The target is a NUDIX hydrolase from Actinomycetes, possibly a single domain of it: MPTQTRRPHPLSPERYHASRPPVSVGAAVLLRNPAGHLLLVKPAHEPPWAVPGGAVGPGETPRQAARREVRGEIGLDREPGRLLCVDFVPAAGDRPRPGIMYLFDGGLLTDTQEAAIRLPADALTDYRFVPPADLPGHIGGLLLRRVRAGLAAYGTGVPVDLEDGRPPAGALP

The starting minibinder is: MEEALERERRRYGRLIFQHGPSSREIVERIRRFLRRTTDPDTRAALRILLRAYERLARARRRR

In silico complex, binder last:
Amino acid sequence: MPTQTRRPHPLSPERYHASRPPVSVGAAVLLRNPAGHLLLVKPAHEPPWAVPGGAVGPGETPRQAARREVRGEIGLDREPGRLLCVDFVPAAGDRPRPGIMYLFDGGLLTDTQEAAIRLPADALTDYRFVPPADLPGHIGGLLLRRVRAGLAAYGTGVPVDLEDGRPPAGALP
Amino acid sequence: MEEALERERRRYGRLIFQHGPSSREIVERIRRFLRRTTDPDTRAALRILLRAYERLARARRRR
Repeated sequence: MPTQTRRPHPLSPERYHASRPPVSVGAAVLLRNPAGHLLLVKPAHEPPWAVPGGAVGPGETPRQAARREVRGEIGLDREPGRLLCVDFVPAAGDRPRPGIMYLFDGGLLTDTQEAAIRLPADALTDYRFVPPADLPGHIGGLLLRRVRAGLAAYGTGVPVDLEDGRPPAGALP
Repeated sequence: MEEALERERRRYGRLIFQHGPSSREIVERIRRFLRRTTDPDTRAALRILLRAYERLARARRRR
């Protein structure tokens, strides 16, 4: 056993866990209509268009959070499908903290299911099914990169590993 | 009251997870909404969030 300039005492389990950097976890879904148009929701006030989703809470997995968020945001209780991507968003620059976003397949909404959409009136003011070609007119930046990667995962069948909405630099296949 | 805090926490949490704004942008959006809303519970919730995000922004800059 190499002796460094004295090993510090091991932290108790409580101290060790409290010492770890915090990371927030979120979960969202890609929901489409049969024409392949993506469901976006419009938060009240200023926030940009978004996909259904939110923070993963205590005692739940990202998949459970995605299901809860879809039910709360559009009034439909649907089991999320397969994972499309995981995106690690670093705290680089002026961002408040690092985050991990799980993006799941939400499946196709039939016309009957679309007619059953109910938005929480004080939180979301609109929804829209947007063709992929028109997405840059509604969303941009990080979300657009993530959504495009998630949509591409349908063709490959393989979840995409992302950092800041991009494939990792220099990573080999 | 607590419903307003939960609602506004979710609003800015979604912004953070999906759009990745800077701390300055988060703080400015909260201040902008605070100037326009009159509901007392919403105003109280926004002040709580504003202080939390201002502290977090300062902690990140010092690292």

All structures here are modelled, so every effect on binding is a prediction, not a measurement.

## Positions 11 and 16

What verdict would you give R11W with I16V? Unfavourable: predicted binding goes down. R11 hydrogen-bonds to the backbone of target A44; tryptophan gives that up and rests against target P43 and H45. V16 gains contact with target P96, but the binder's R7 loses its salt bridge to target D122, which may contribute.

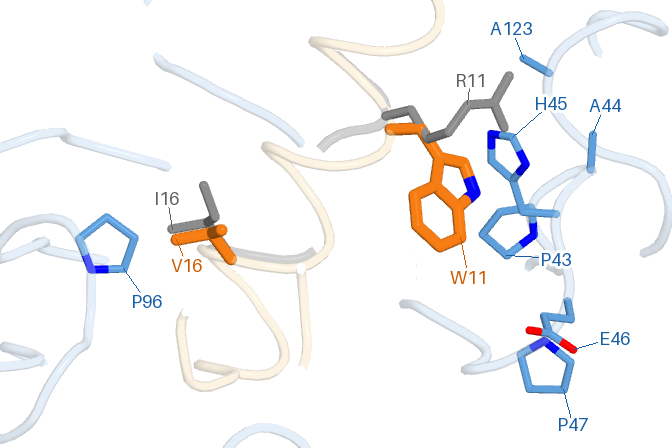
R11W and I16V near target P43, A44, H45 and P96, with old side chains gray, new ones orange and target residues blue. Dashes in these pictures mark polar contacts in a single prediction; a bond that most other predictions lack is treated as absent in the text.

## Positions 7 and 17

What should we expect from R7E with F17H? Much weaker predicted binding, with no reliable placement on the target. F17 had nestled among target S24, V25, G26, A55 and M101, a largely nonpolar pocket that may not suit histidine. Glutamate at 7 could also repel target D122.

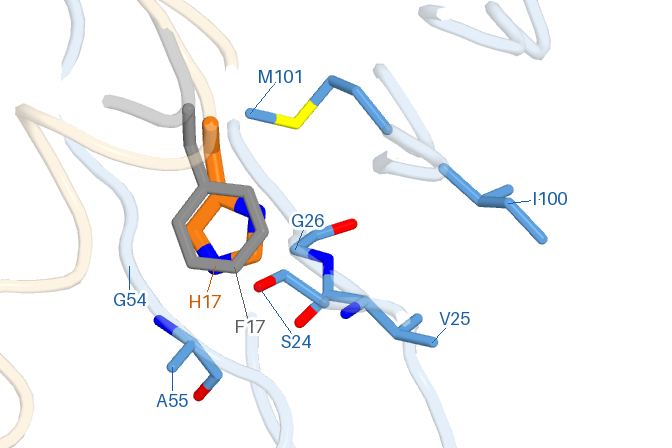
F17H beside target V25, G26, A55 and M101.

## Positions 3, 17 and 24

Do E3R, F17L and R24S disrupt association? No, they are predicted to promote it. Leucine keeps the pocket contacts except target M101, and stays hydrophobic. The binder's new serine adds a side-chain hydrogen bond to target D94, while position 3 makes no lasting contact either way. We cannot divide the credit, and all three changes enter the running best.

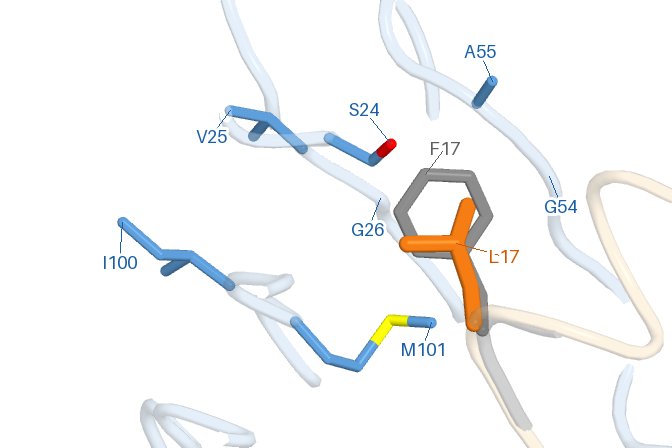
F17L beside target V25, G26, A55 and M101.

## Positions 10, 17 and 19

How would you judge R10H, L17Q and H19E? Very unfavourable: predicted binding falls sharply, and no dependable complex emerges. R10 only grazed target E69, so the other changes are likelier causes. Glutamine brings polarity to the pocket, and glutamate puts a charge where H19 lay against nonpolar target P48 and L143.

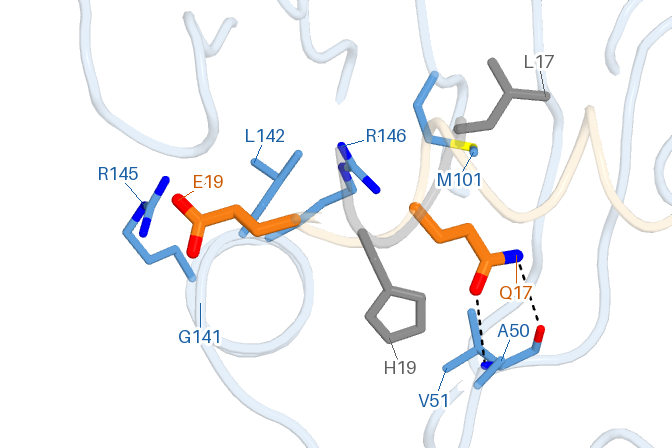
L17Q and H19E near target A50, V51, M101 and R146.

## Positions 11 and 13

What effect should R11Y with G13D have? They are expected to enhance binding. R11, by now touching only target A44, gives way to a ring against target P43 and H45. D13 brushes target A55 and R97, and the binder's E8 and Y12 also engage H45. Closer packing around that histidine may help, though tryptophan reached the same residues in a losing variant. Both changes join the running best.

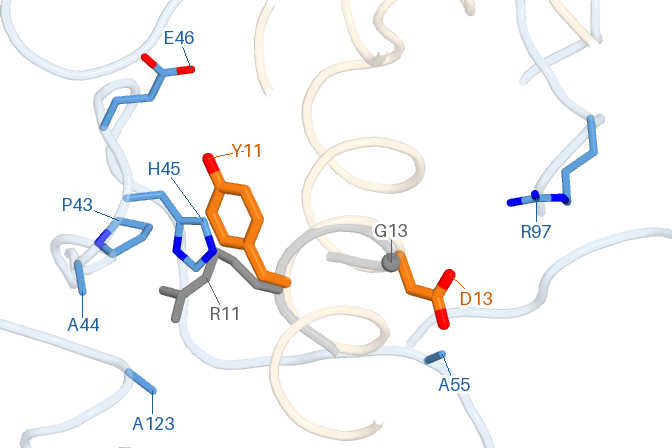
R11Y and G13D near target P43, H45, A55 and R97.

## Positions 13, 21 and 33

Do D13L, P21D and F33L disrupt association? Yes, in the prediction. L13 settles against target A55, while positions 21 and 33 keep their partners. The binder's L17, however, loses target V25 and G26, so the new leucine may unseat its neighbour.

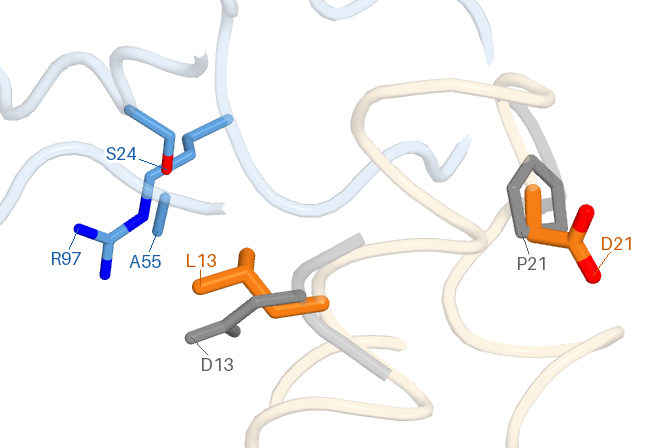
D13L and P21D, with target S24, A55 and R97 shown.

## Positions 7, 11 and 21

What is your verdict on R7F, Y11E and P21N? Unfavourable: modelled binding drops. F7 trades the salt bridge with target D122 for contact with target H45 and A123, apparently a poor exchange. E11 keeps H45 but loses target P43, and position 21 remains peripheral.

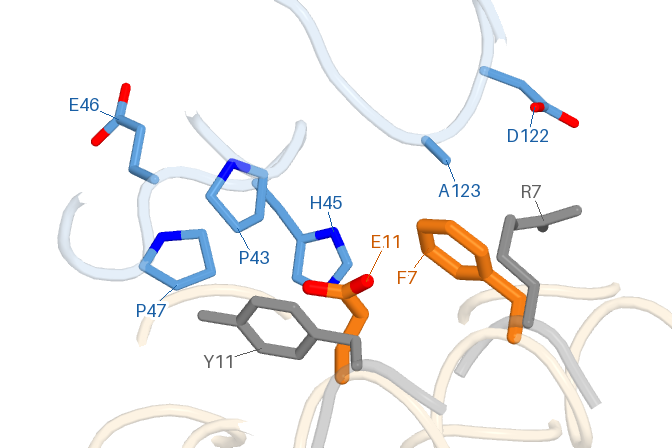
Y11E and R7F near target P43, H45, D122 and A123.

## Positions 7, 13 and 23

What do you expect of R7I, D13L and S23G? They are expected to diminish binding greatly. I7 cannot pair with target D122, and the binder's E8 and Y12 lose their hold on target H45. L13 again meets target A55. G23 still bonds to target D94 through its backbone, but flexible glycine may destabilize the second helix.

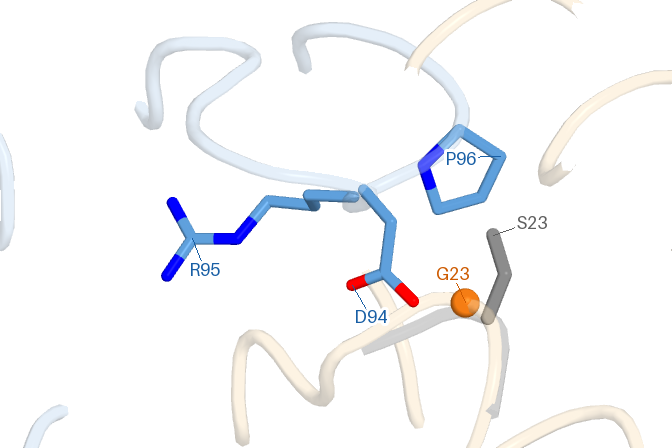
S23G beside target D94, R95 and P96.

## Positions 7, 8 and 13

Is association disrupted by R7A, E8I and D13N? Yes, it is predicted to weaken. Alanine forfeits the salt bridge to target D122, and isoleucine the hydrogen bond to target H45. N13, like the aspartate, only skims target R97, so those lost polar links seem the better explanation.

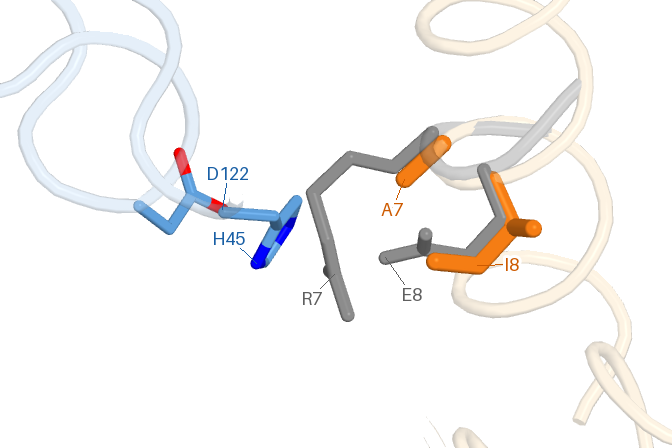
R7A and E8I near target H45 and D122.

## Positions 8, 36 and 60

How do you rate E8A, R36W and R60N? Unfavourably: computed binding goes down. A8 loses target H45, and W36 loses arginine's hydrogen bonds to the target backbone at A44 and H45. The shorter N60 bonds to target D94 instead of the backbone of R95 and P96. Arginine's reach probably matters at both sites.

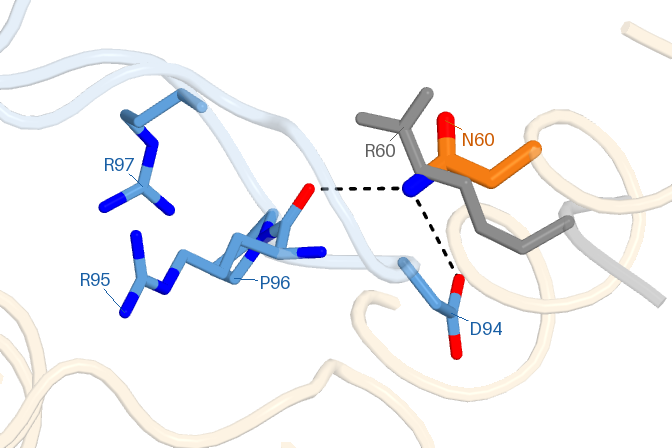
R60N beside target D94, R95 and P96.

## Positions 19, 20 and 26

What should H19M, G20E and I26L do? Predicted binding falls steeply, and the binder finds no convincing position. Methionine cannot reproduce H19's hydrogen bond to the backbone of target W49. Glutamate may strain the turn where G20 bonded to target R95, and leucine may fit target P96 differently from I26. These remain guesses.

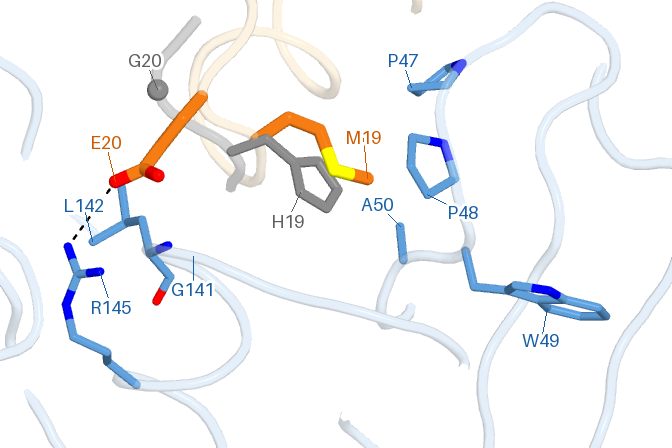
H19M and G20E near target P48, W49 and L142.

## Positions 10, 14 and 20

Do R10M, R14K and G20F disrupt association? Yes, according to the model. M10 loses a salt bridge with target E69, though it removes a like charge near target R68. K14 keeps its pairing with target E73 but leaves A50. F20 reaches target V89 and L142 while losing the backbone bond to R95, suggesting that added bulk does not offset the losses.

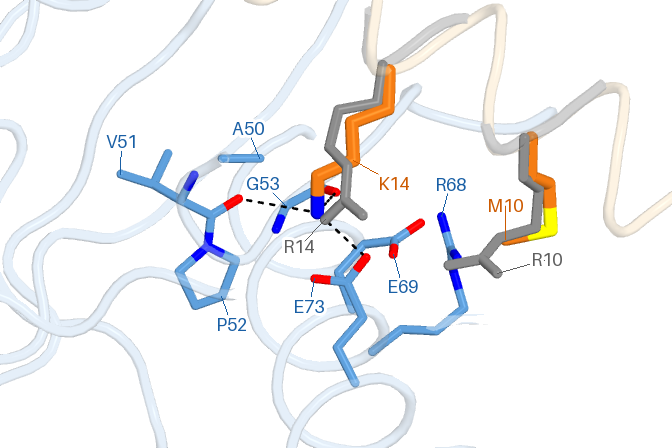
R14K and R10M near target A50, R68, E69 and E73.

## Positions 16, 18 and 20

What verdict do I16L, Q18Y and G20L earn? Strongly unfavourable: predicted binding drops far. L16 keeps target P96, Y18 adds target A28, A50 and M101, and L20 adds target V89 and L142. Yet the binder's H19 loses its bond to target W49, and S22 leaves target D94. Larger side chains may crowd the turn out of position.

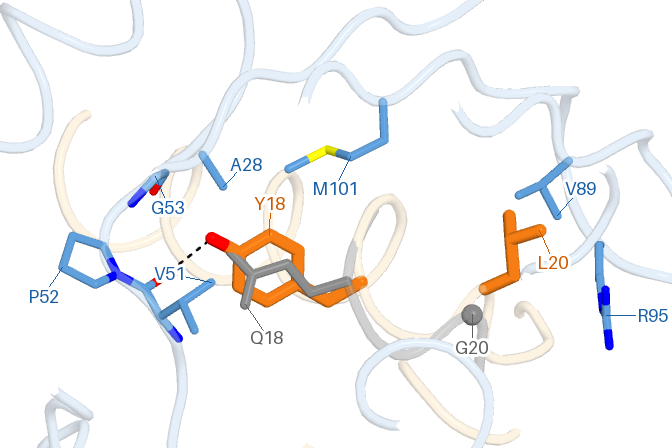
Q18Y and G20L near target A28, V89, R95 and M101.

## Positions 60 and 63

What is the likely effect of R60W with R63Y? They are expected to diminish binding. W60 lies against target G93 and D94 but loses arginine's bonds to the backbone of target R95 and P96. That probably matters more than position 63, which had only grazed G93.

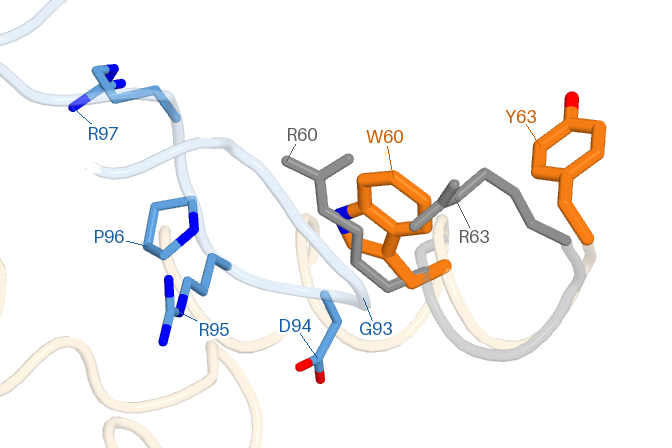
R60W and R63Y near target G93, D94, R95 and P96.

## Positions 22, 26 and 29

Do S22F, I26V and R29H disturb association? Yes, the prediction is weaker. F22 adds contact with target R95, but the smaller V26 no longer reaches target P96. H29 touches target H45, giving up the salt bridge to target E46 and the backbone bond to P47. Either loss could be responsible.

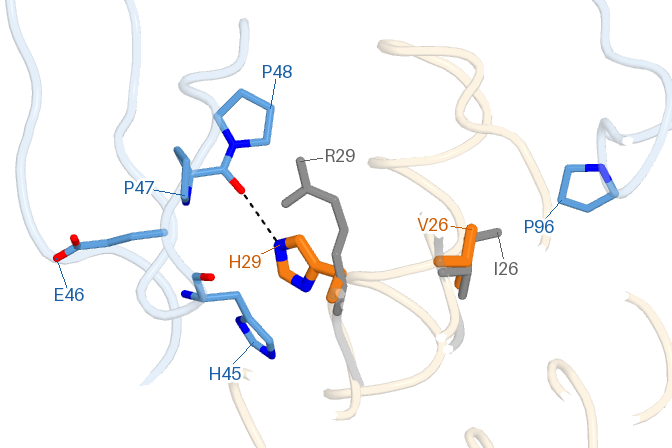
R29H and I26V near target H45, E46, P47 and P96.

## Positions 17 and 29

How would you call L17F with R29Y? Very unfavourable: modelled binding falls sharply. Phenylalanine touches the same pocket residues as leucine, which here also reaches target M101, so its contacts explain little. Y29 loses the salt bridge to target E46 and only brushes P47, making it a plausible but unproven cause.

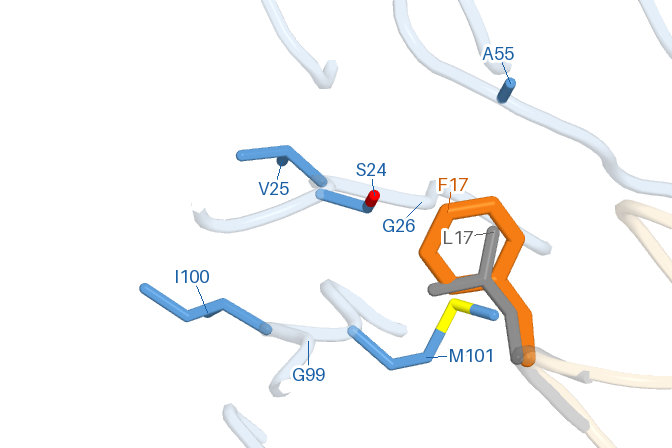
L17F beside target V25, G26, A55 and M101.

## Positions 17 and 33

What should we expect of L17V with F33N? Weaker predicted binding. Valine keeps target G26 and M101 but loses S24, V25 and A55, and is probably too short to fill the pocket. N33 still touches target H45, though with less surface to offer than a ring.

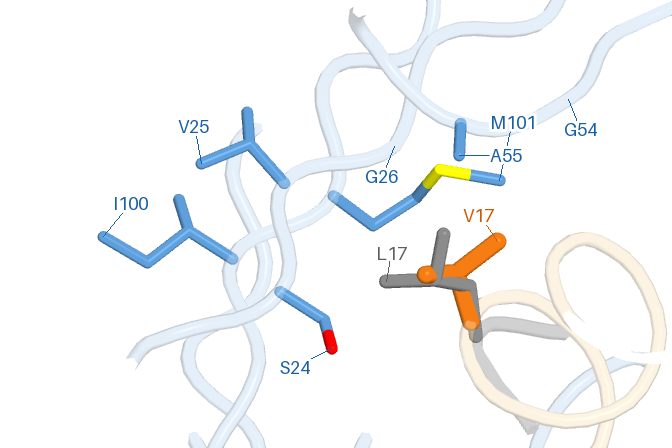
L17V beside target S24, V25, G26, A55 and M101.

## What the target asks of a binder

The best design carries E3R, R11Y, G13D, F17L and R24S. It is predicted to bind far better than the start, with a confidently modelled interface: MERALERERRYYDRLILQHGPSSSEIVERIRRFLRRTTDPDTRAALRILLRAYERLARARRRR

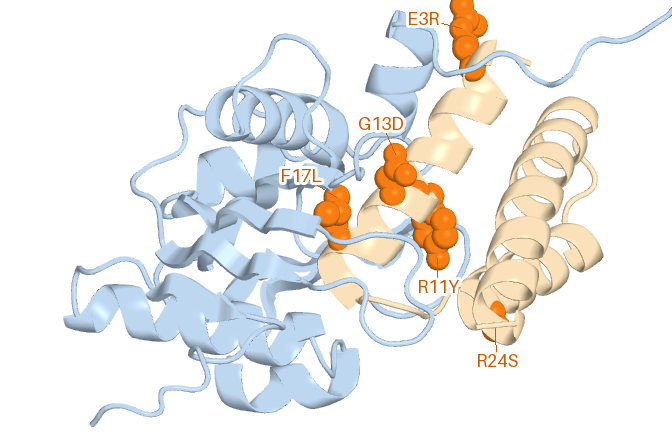
The final complex, with the target pale blue, the binder pale orange and side chains that differ from the start as orange spheres.

Since changes always came in groups, single-position lessons are inferences. The predictions favor a leucine-sized hydrophobic side chain at binder position 17, in the pocket around target V25, A55 and M101. Beside it they favor Q18 and H19, bonding to the target backbone at V51 and W49, and then glycine at 20.

Around target H45 they favor the binder's E8, Y11, Y12 and F33. Along the target's D94 to P96 loop, they favor serines at 22 to 24, I26 and R60. Binder arginines at 7, 10, 14 and 29 pair with target D122, E69, E73 and E46 respectively, while R36 bonds to the target backbone.

The predictions argue against polar or shorter residues at 17, extra bulk at 18 and 20, and trading these arginines for hydrophobic contact.